A tryptophan flanked by leucine and alanine side chains marks this helical site on the C-terminal regulatory domain-containing protein QsdR, a TetR family member from Tsukamurella. Further tryptophans and several charged residues lie nearby.

Target sequence: MSHPERTDKQIAAIRRAAQWFREGRRIDLGRLATAEGVGRATLYRWFEGREQVVGEAIWLGIAQAIARVEAAEPVRDRPAFVRSFRRLAHEVREYPPLAGFASDEPEFAMRVLQSGGSVVQARLIAWVDDWLADIAVPGVDGARGVARGDLAYAIVRIAESFLWSDMIIGTPPQPDKAAALVELLLDGASAPADG

The starting design is an 85-residue minibinder: MSLIERLARPNGRARYELEVEGVTYEVEVIAYTNFVLAKARRKGENPVVLVPFGLIESNDPERRAAVIREVLAELRERLAEELRR

Predicted complex (target, then binder):
Amino acid sequence: MSHPERTDKQIAAIRRAAQWFREGRRIDLGRLATAEGVGRATLYRWFEGREQVVGEAIWLGIAQAIARVEAAEPVRDRPAFVRSFRRLAHEVREYPPLAGFASDEPEFAMRVLQSGGSVVQARLIAWVDDWLADIAVPGVDGARGVARGDLAYAIVRIAESFLWSDMIIGTPPQPDKAAALVELLLDGASAPADG
Amino acid sequence: MSLIERLARPNGRARYELEVEGVTYEVEVIAYTNFVLAKARRKGENPVVLVPFGLIESNDPERRAAVIREVLAELRERLAEELRR
Repeated sequence: MSHPERTDKQIAAIRRAAQWFREGRRIDLGRLATAEGVGRATLYRWFEGREQVVGEAIWLGIAQAIARVEAAEPVRDRPAFVRSFRRLAHEVREYPPLAGFASDEPEFAMRVLQSGGSVVQARLIAWVDDWLADIAVPGVDGARGVARGDLAYAIVRIAESFLWSDMIIGTPPQPDKAAALVELLLDGASAPADG
Repeated sequence: MSLIERLARPNGRARYELEVEGVTYEVEVIAYTNFVLAKARRKGENPVVLVPFGLIESNDPERRAAVIREVLAELRERLAEELRR
């Protein structure tokens, strides 16, 4: 069986969903299946429902933003990490299709962006973990009992708390505060344990 | 170990020079867990001029390598296209 062809078709479906998302269009699985020339059952085998399709589409947009941030400045140390995180946080928060999605479908947006099954959250944790490996945080994977993955998870949870605060507690998003808290966390993680 | 094999490993990365139609570019390729990107700049210049990327959905080295090959092919094609303008 041709597994590479299925992979290409899955990526094409994600790209089309991402295009619809950029246009402010609702991603409808029936219409997506028709546009891609596949059956609805095939889409459900690939993606376990609308939540995952929309999550993949949003992740594609976030990956594009990460590429732009990487082009502007390489992430070589903790200060560069914080600057790049701040840039990305602003890009994400100031992206009109995402703001419109969150306004139009707030409960669904919460599930897509930060539920336990969120593909967006899982991918963000993995990417932050990748960046942390690049900057070599000294206090991580040592005697403190904090793995790099735990730190990546915490950073993503800080981002969720302050970028989606309007959906969570009704206060304005605060990307600069998210970045400041990430900086404090990384400074603390890098400090000597016995001081 | 070949370039693609190094890049297909977790957190694979490589830096090298690439000559396209007489112009030398410094290239950095980074294969993160869930995507790969390639950054190119003209040698001796600061700005990154091109950043193709590809999504990675698998830890399988062969599938990672396939995405990496596509991104590197896109990089070469787009650099050549830029120079023909």

At the start, binder strand residues Phe35, Leu37, Phe53 and Leu55 cover a largely nonpolar surface that includes target Trp59, Leu60, Ala63, Ile66, Ala67 and Trp127. Binder Arg13, Lys39 and Glu57 form salt bridges with target Asp134, Glu70 and Arg123, respectively. All structures and outcomes are computed rather than measured, with each effect taken from how a structure prediction model rates one interface against another. Replacements are always in the binder, and each variant is built on and compared with the best design so far.

F53R gives a large predicted loss. Binder Phe53 rests on target Leu60, Ala63 and Gln64, whereas with arginine the model cannot place the binder reliably. A charge is probably costly to bury against this mostly nonpolar stretch of helix.

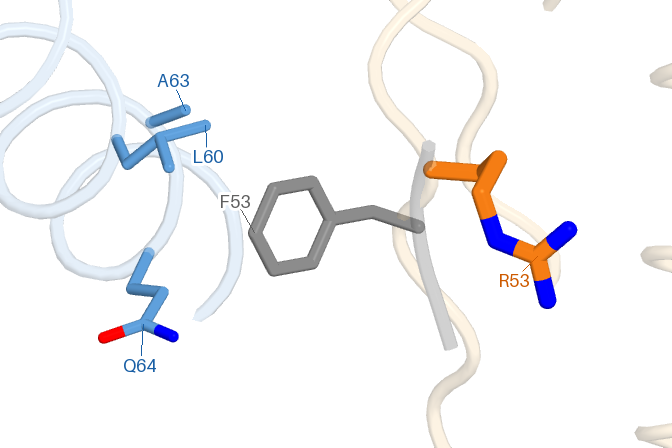
F53R beside target Leu60, Ala63 and Gln64, with the old side chain in gray, the new one in orange and target residues in blue. Each close-up shows one of several predicted models, with close polar atoms joined by dashes; the text counts only contacts that most of the models share.

With R13S and R63A, the design is less likely to bind, by the model. Binder Arg13 gives up its salt bridge to target Asp134, and binder Arg63 its glancing contact with target His3 and Thr7. Neither small side chain finds a steady partner, and the binder shifts. The lost bridge is a plausible cause, though the two replacements are not separated.

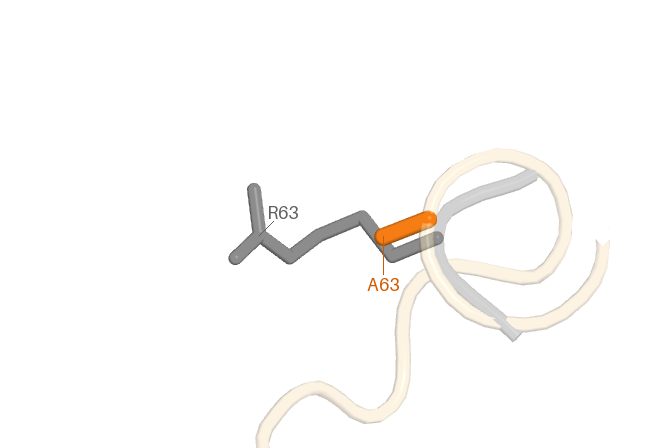
R63A, with the old binder laid onto the new pose and no target residue near enough to draw.

Pairing F35E with K39L produces a large predicted loss. Binder Phe35 had nestled among target Trp59, Ile66 and Trp127, and binder Lys39 had paired with target Glu70. No dependable pose remains, perhaps because a carboxylate enters a hydrophobic pocket just as a salt bridge disappears.

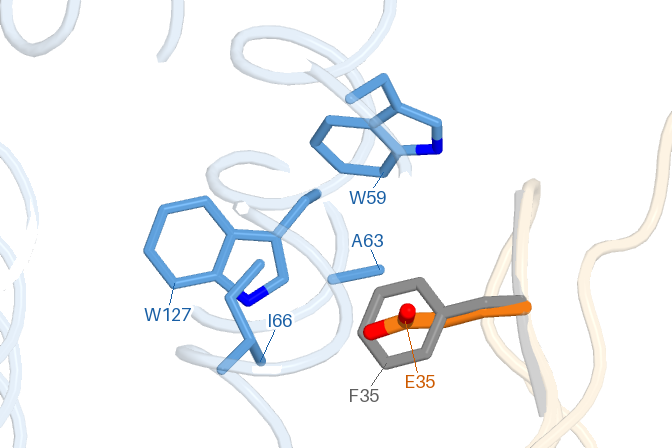
F35E laid onto the earlier pose, with target Trp59, Ala63, Ile66 and Trp127.

The variant carrying K39E and L55T is much less likely to bind, by the model. Binder position 39 now faces target Glu70 with a like charge instead of a salt bridge. Binder Thr55 still touches target Leu60, as leucine did, but binder Val51 leaves target Ala67. Repulsion and reduced nonpolar cover may both contribute.

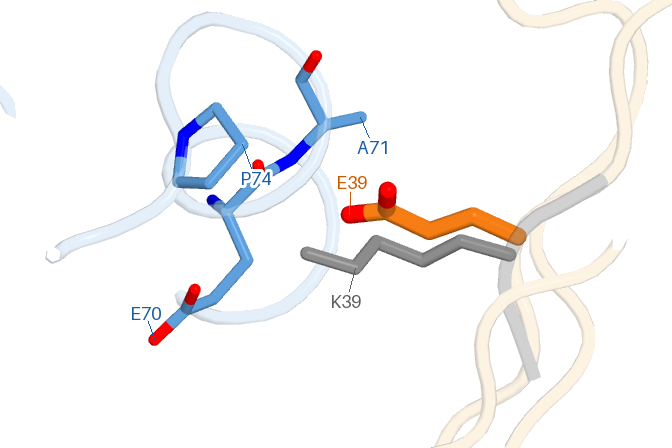
K39E near target Glu70, Ala71 and Pro74.

F53M brings a predicted gain and becomes the best design so far. Methionine keeps the ring's contacts with target Leu60, Ala63 and Gln64 and adds Ala67, while binder Phe35 picks up target Ala63. Set beside the arginine result, this suggests that a flexible chain suits the helix surface provided it is nonpolar.

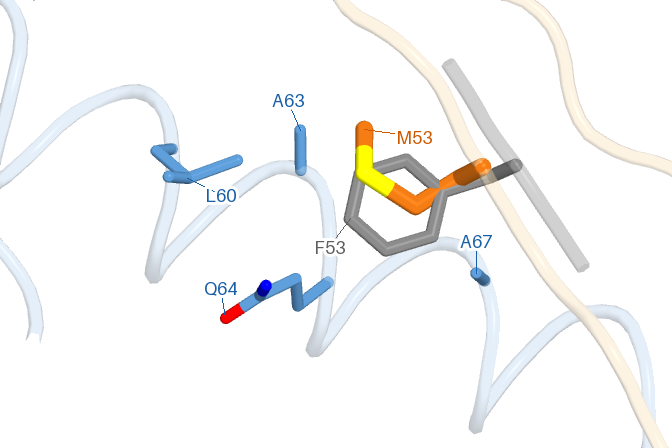
F53M with target Leu60, Ala63, Gln64 and Ala67.

Combining V51L and L55E leads to a large predicted loss. Binder Val51 had lain against target Ala67 and Ala71, and binder Leu55 against target Leu60; now the binder's placement is uncertain. Crowding at the alanines or an acid beside the leucine could be responsible.

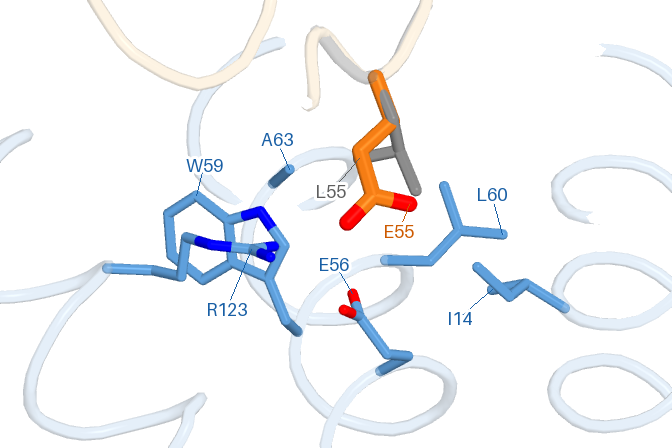
L55E laid onto the earlier pose, near target Glu56, Trp59, Leu60 and Arg123.

F35E together with E57K makes binding far less likely, by the model. The replacements remove binder Phe35 from its pocket and end binder Glu57's bridge to target Arg123, and no convincing complex emerges. Lysine might relieve the repulsion from target Glu56, but any such benefit appears to be overwhelmed.

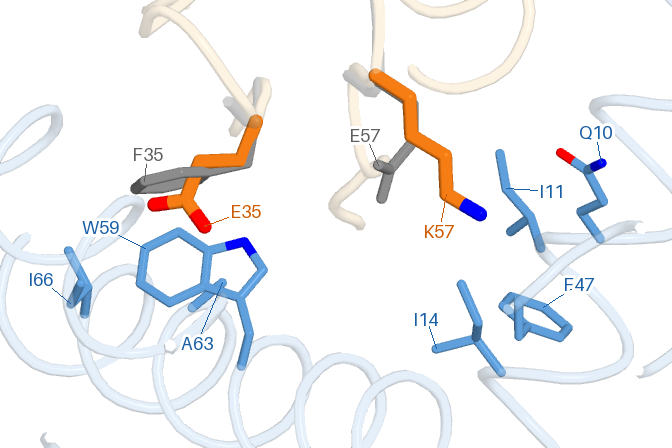
F35E and E57K laid onto the earlier pose, with target residues including Ile11, Ile14, Trp59 and Ile66.

For R15D with I30R, the outcome is a predicted loss. Binder Arg15 had sat near the like charge of target Arg76, and aspartate makes no lasting contact. Binder Ile30 had only grazed target Glu70, whereas arginine bridges to target Asp134 and hydrogen bonds to the backbone of target Asp130. However, binder Lys39 loses its bridge to target Glu70, and binder Asp60 approaches target Glu5. The new polar contacts apparently do not repay these changes.

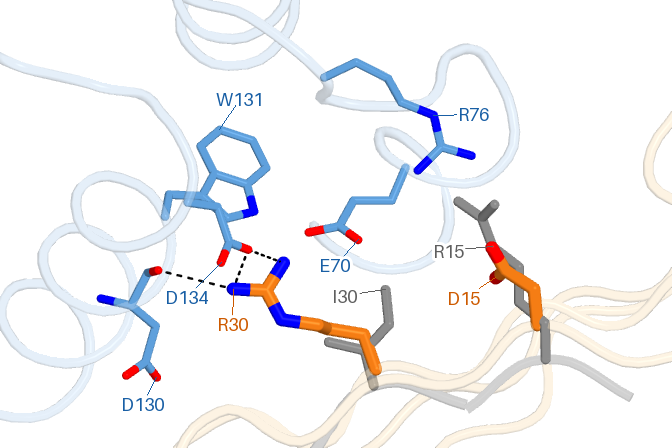
I30R and R15D with target Glu70, Arg76, Asp130, Trp131 and Asp134.

G54H and E57Y make the design more likely to bind, by the model, and both are carried forward. Binder position 54 has no steady contact before or after. Binder Tyr57 gives up the bridge to target Arg123 but escapes the like charge of target Glu56. It settles against target Arg6, Ile11 and Ile14, with a hydrogen bond between its backbone and that of Arg6. This new patch probably explains the gain, although tyrosine is not tested alone.

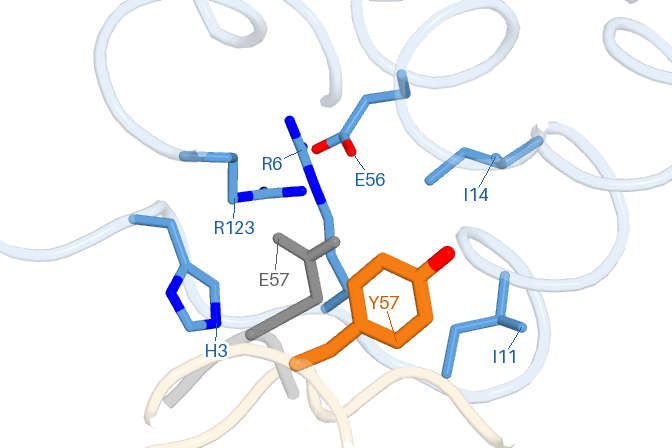
E57Y among target His3, Arg6, Ile11, Ile14, Glu56 and Arg123.

P10E with L37F yields a predicted gain, and this variant takes over as the best design so far. Binder position 10 makes no stable contact either way, and binder Phe37 meets target Ala67 and Glu70 just as leucine did. Binder Tyr32 now leans on target Glu70 and binder Phe35 regains target Ala63, while binder Lys39 loses its bridge to Glu70. The larger ring may fill the space better, but the credit cannot be assigned to either replacement.

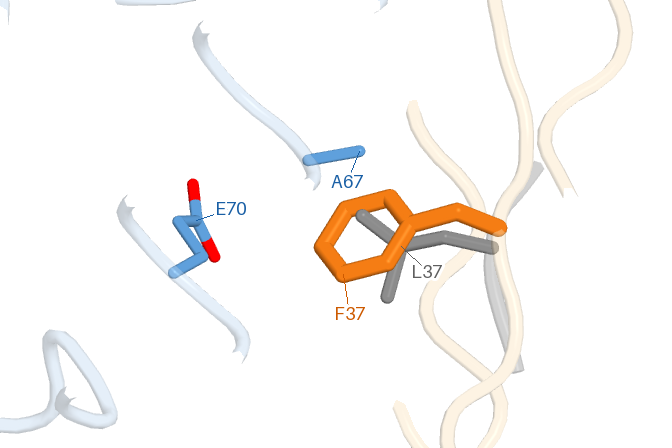
L37F against target Ala67 and Glu70.

N34H and L50A leave the prediction about unchanged and are not kept. Binder His34 retains asparagine's contact with target Arg123 and adds target Trp59, while binder position 50 stays out of the interface. An extra contact need not improve a design.

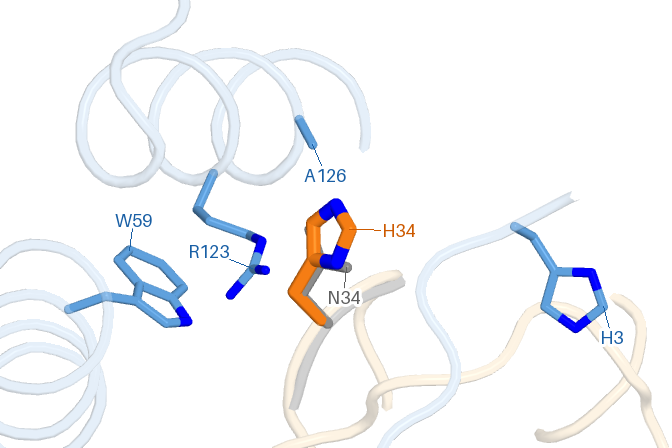
N34H with target His3, Trp59, Arg123 and Ala126.

F35Y on its own causes a large predicted loss. Binder Tyr35 keeps target Ile66 and Trp127 and hydrogen bonds to the latter, but it loses target Trp59 and Ala63. Binder Tyr32 also lets go of target Glu70. Accommodating the hydroxyl seems to pull the ring out of its hydrophobic seat.

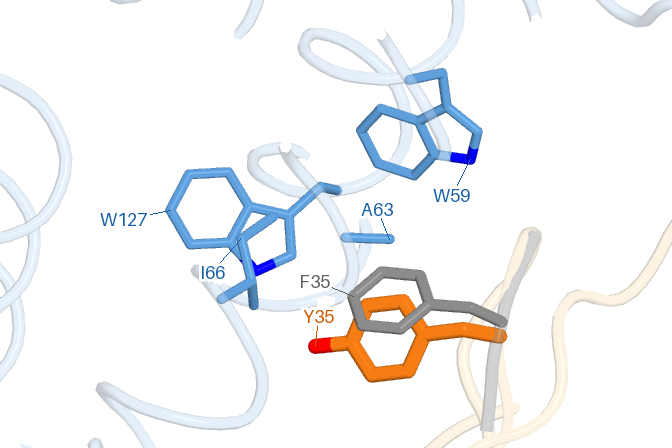
F35Y with target Trp59, Ala63, Ile66 and Trp127.

With R13Y and Y32D, the model rates binding as much less likely. In the best design so far, binder Arg13 bridges target Glu70 and Asp134, and binder Tyr32 hydrogen bonds to that glutamate while lying on target Trp127 and Asp130. The variant has no trustworthy pose. Removing a positive charge and adding a negative one probably suits this acidic patch poorly.

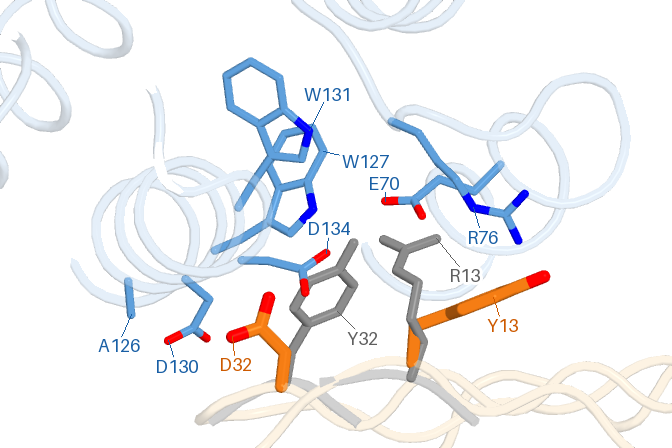
Y32D and R13Y laid onto the earlier pose, near target Glu70, Trp127, Asp130 and Asp134.

F35Y combined with K39R registers a large predicted loss. Binder Tyr35 again trades target Trp59 and Ala63 for a hydrogen bond to target Trp127. Binder Arg39 touches target Pro74, where lysine touched Ala71. Since F35Y alone has a similar effect, it is the likely cause.

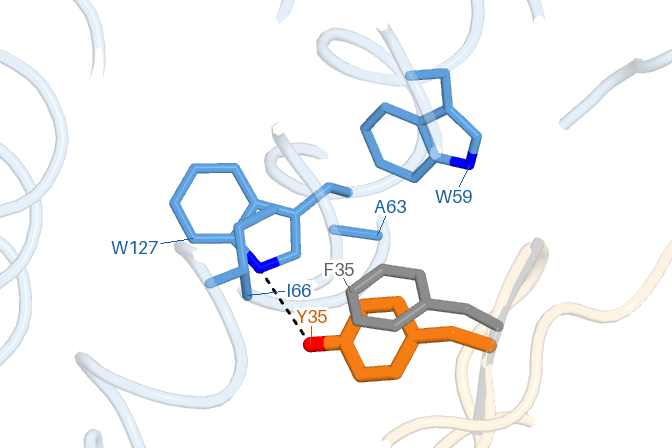
F35Y in the variant with K39R, beside target Trp59, Ala63, Ile66 and Trp127.

The variant with R13E and V48T is far less likely to bind, by the model. Binder position 13 loses its bridges to target Glu70 and Asp134, position 48 loses a faint touch on target Ala71, and the binder moves. Reversing the charge beside those acids is the more plausible reason.

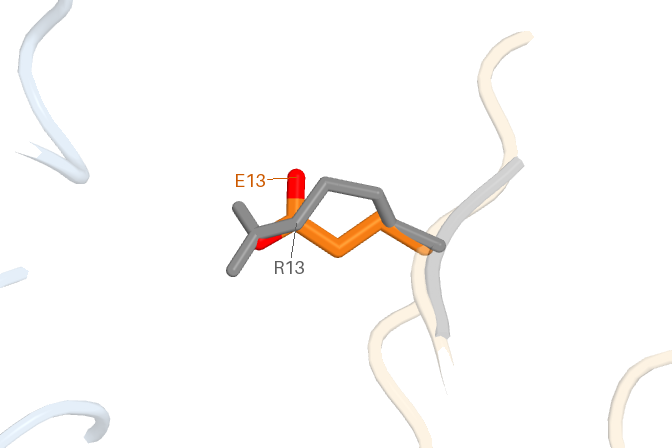
R13E, with the old binder laid onto the new pose and no target residue within drawing range.

F35D and V48I result in a large predicted loss. Binder Phe35 had filled the pocket between target Trp59 and Trp127, whereas binder Val48 had only brushed target Ala71. The model settles on no clear pose, as in both Glu35 variants, which suggests that the pocket rejects acids.

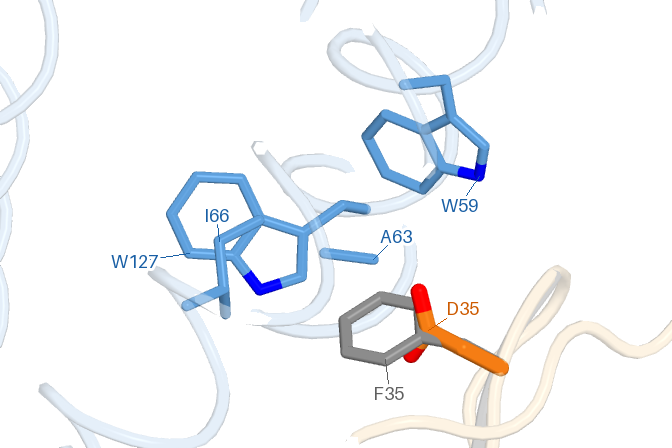
F35D laid onto the earlier pose, with target Trp59, Ala63, Ile66 and Trp127.

The best design overall carries P10E, L37F, F53M, G54H and E57Y, and by the model it is far more likely to bind than the starting design.

Final sequence: MSLIERLARENGRARYELEVEGVTYEVEVIAYTNFVFAKARRKGENPVVLVPMHLIYSNDPERRAAVIREVLAELRERLAEELRR

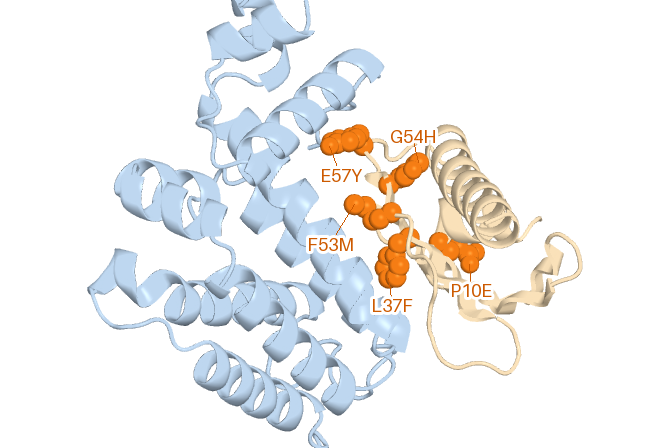
The whole final complex, with the target in pale blue, the binder in pale orange and side chains that differ from the start as orange spheres.

Against this target, the predictions favor a nonpolar center built on binder Phe35, seated among target Trp59, Ala63, Ile66 and Trp127. Binder Met53, the only gain isolated by a single replacement, joins Phe37, Val51 and Leu55 in covering the helix from target Trp59 to Ala71. On one flank, the favored design sets binder Tyr57 against target Arg6, Ile11 and Ile14. On the other, it meets target Glu70, Asp130 and Asp134 with the positive charge of binder Arg13 and hydrogen bonds from binder Tyr32 and Thr33.

The predictions argue against a hydroxyl on the ring at binder position 35 and against arginine at 53. Less directly, since the evidence comes from paired replacements, they disfavor acids at binder positions 13, 32, 35, 39 and 55, as well as the removal of Arg13. Overall, they favor preserving close nonpolar packing over adding a polar contact that disturbs it.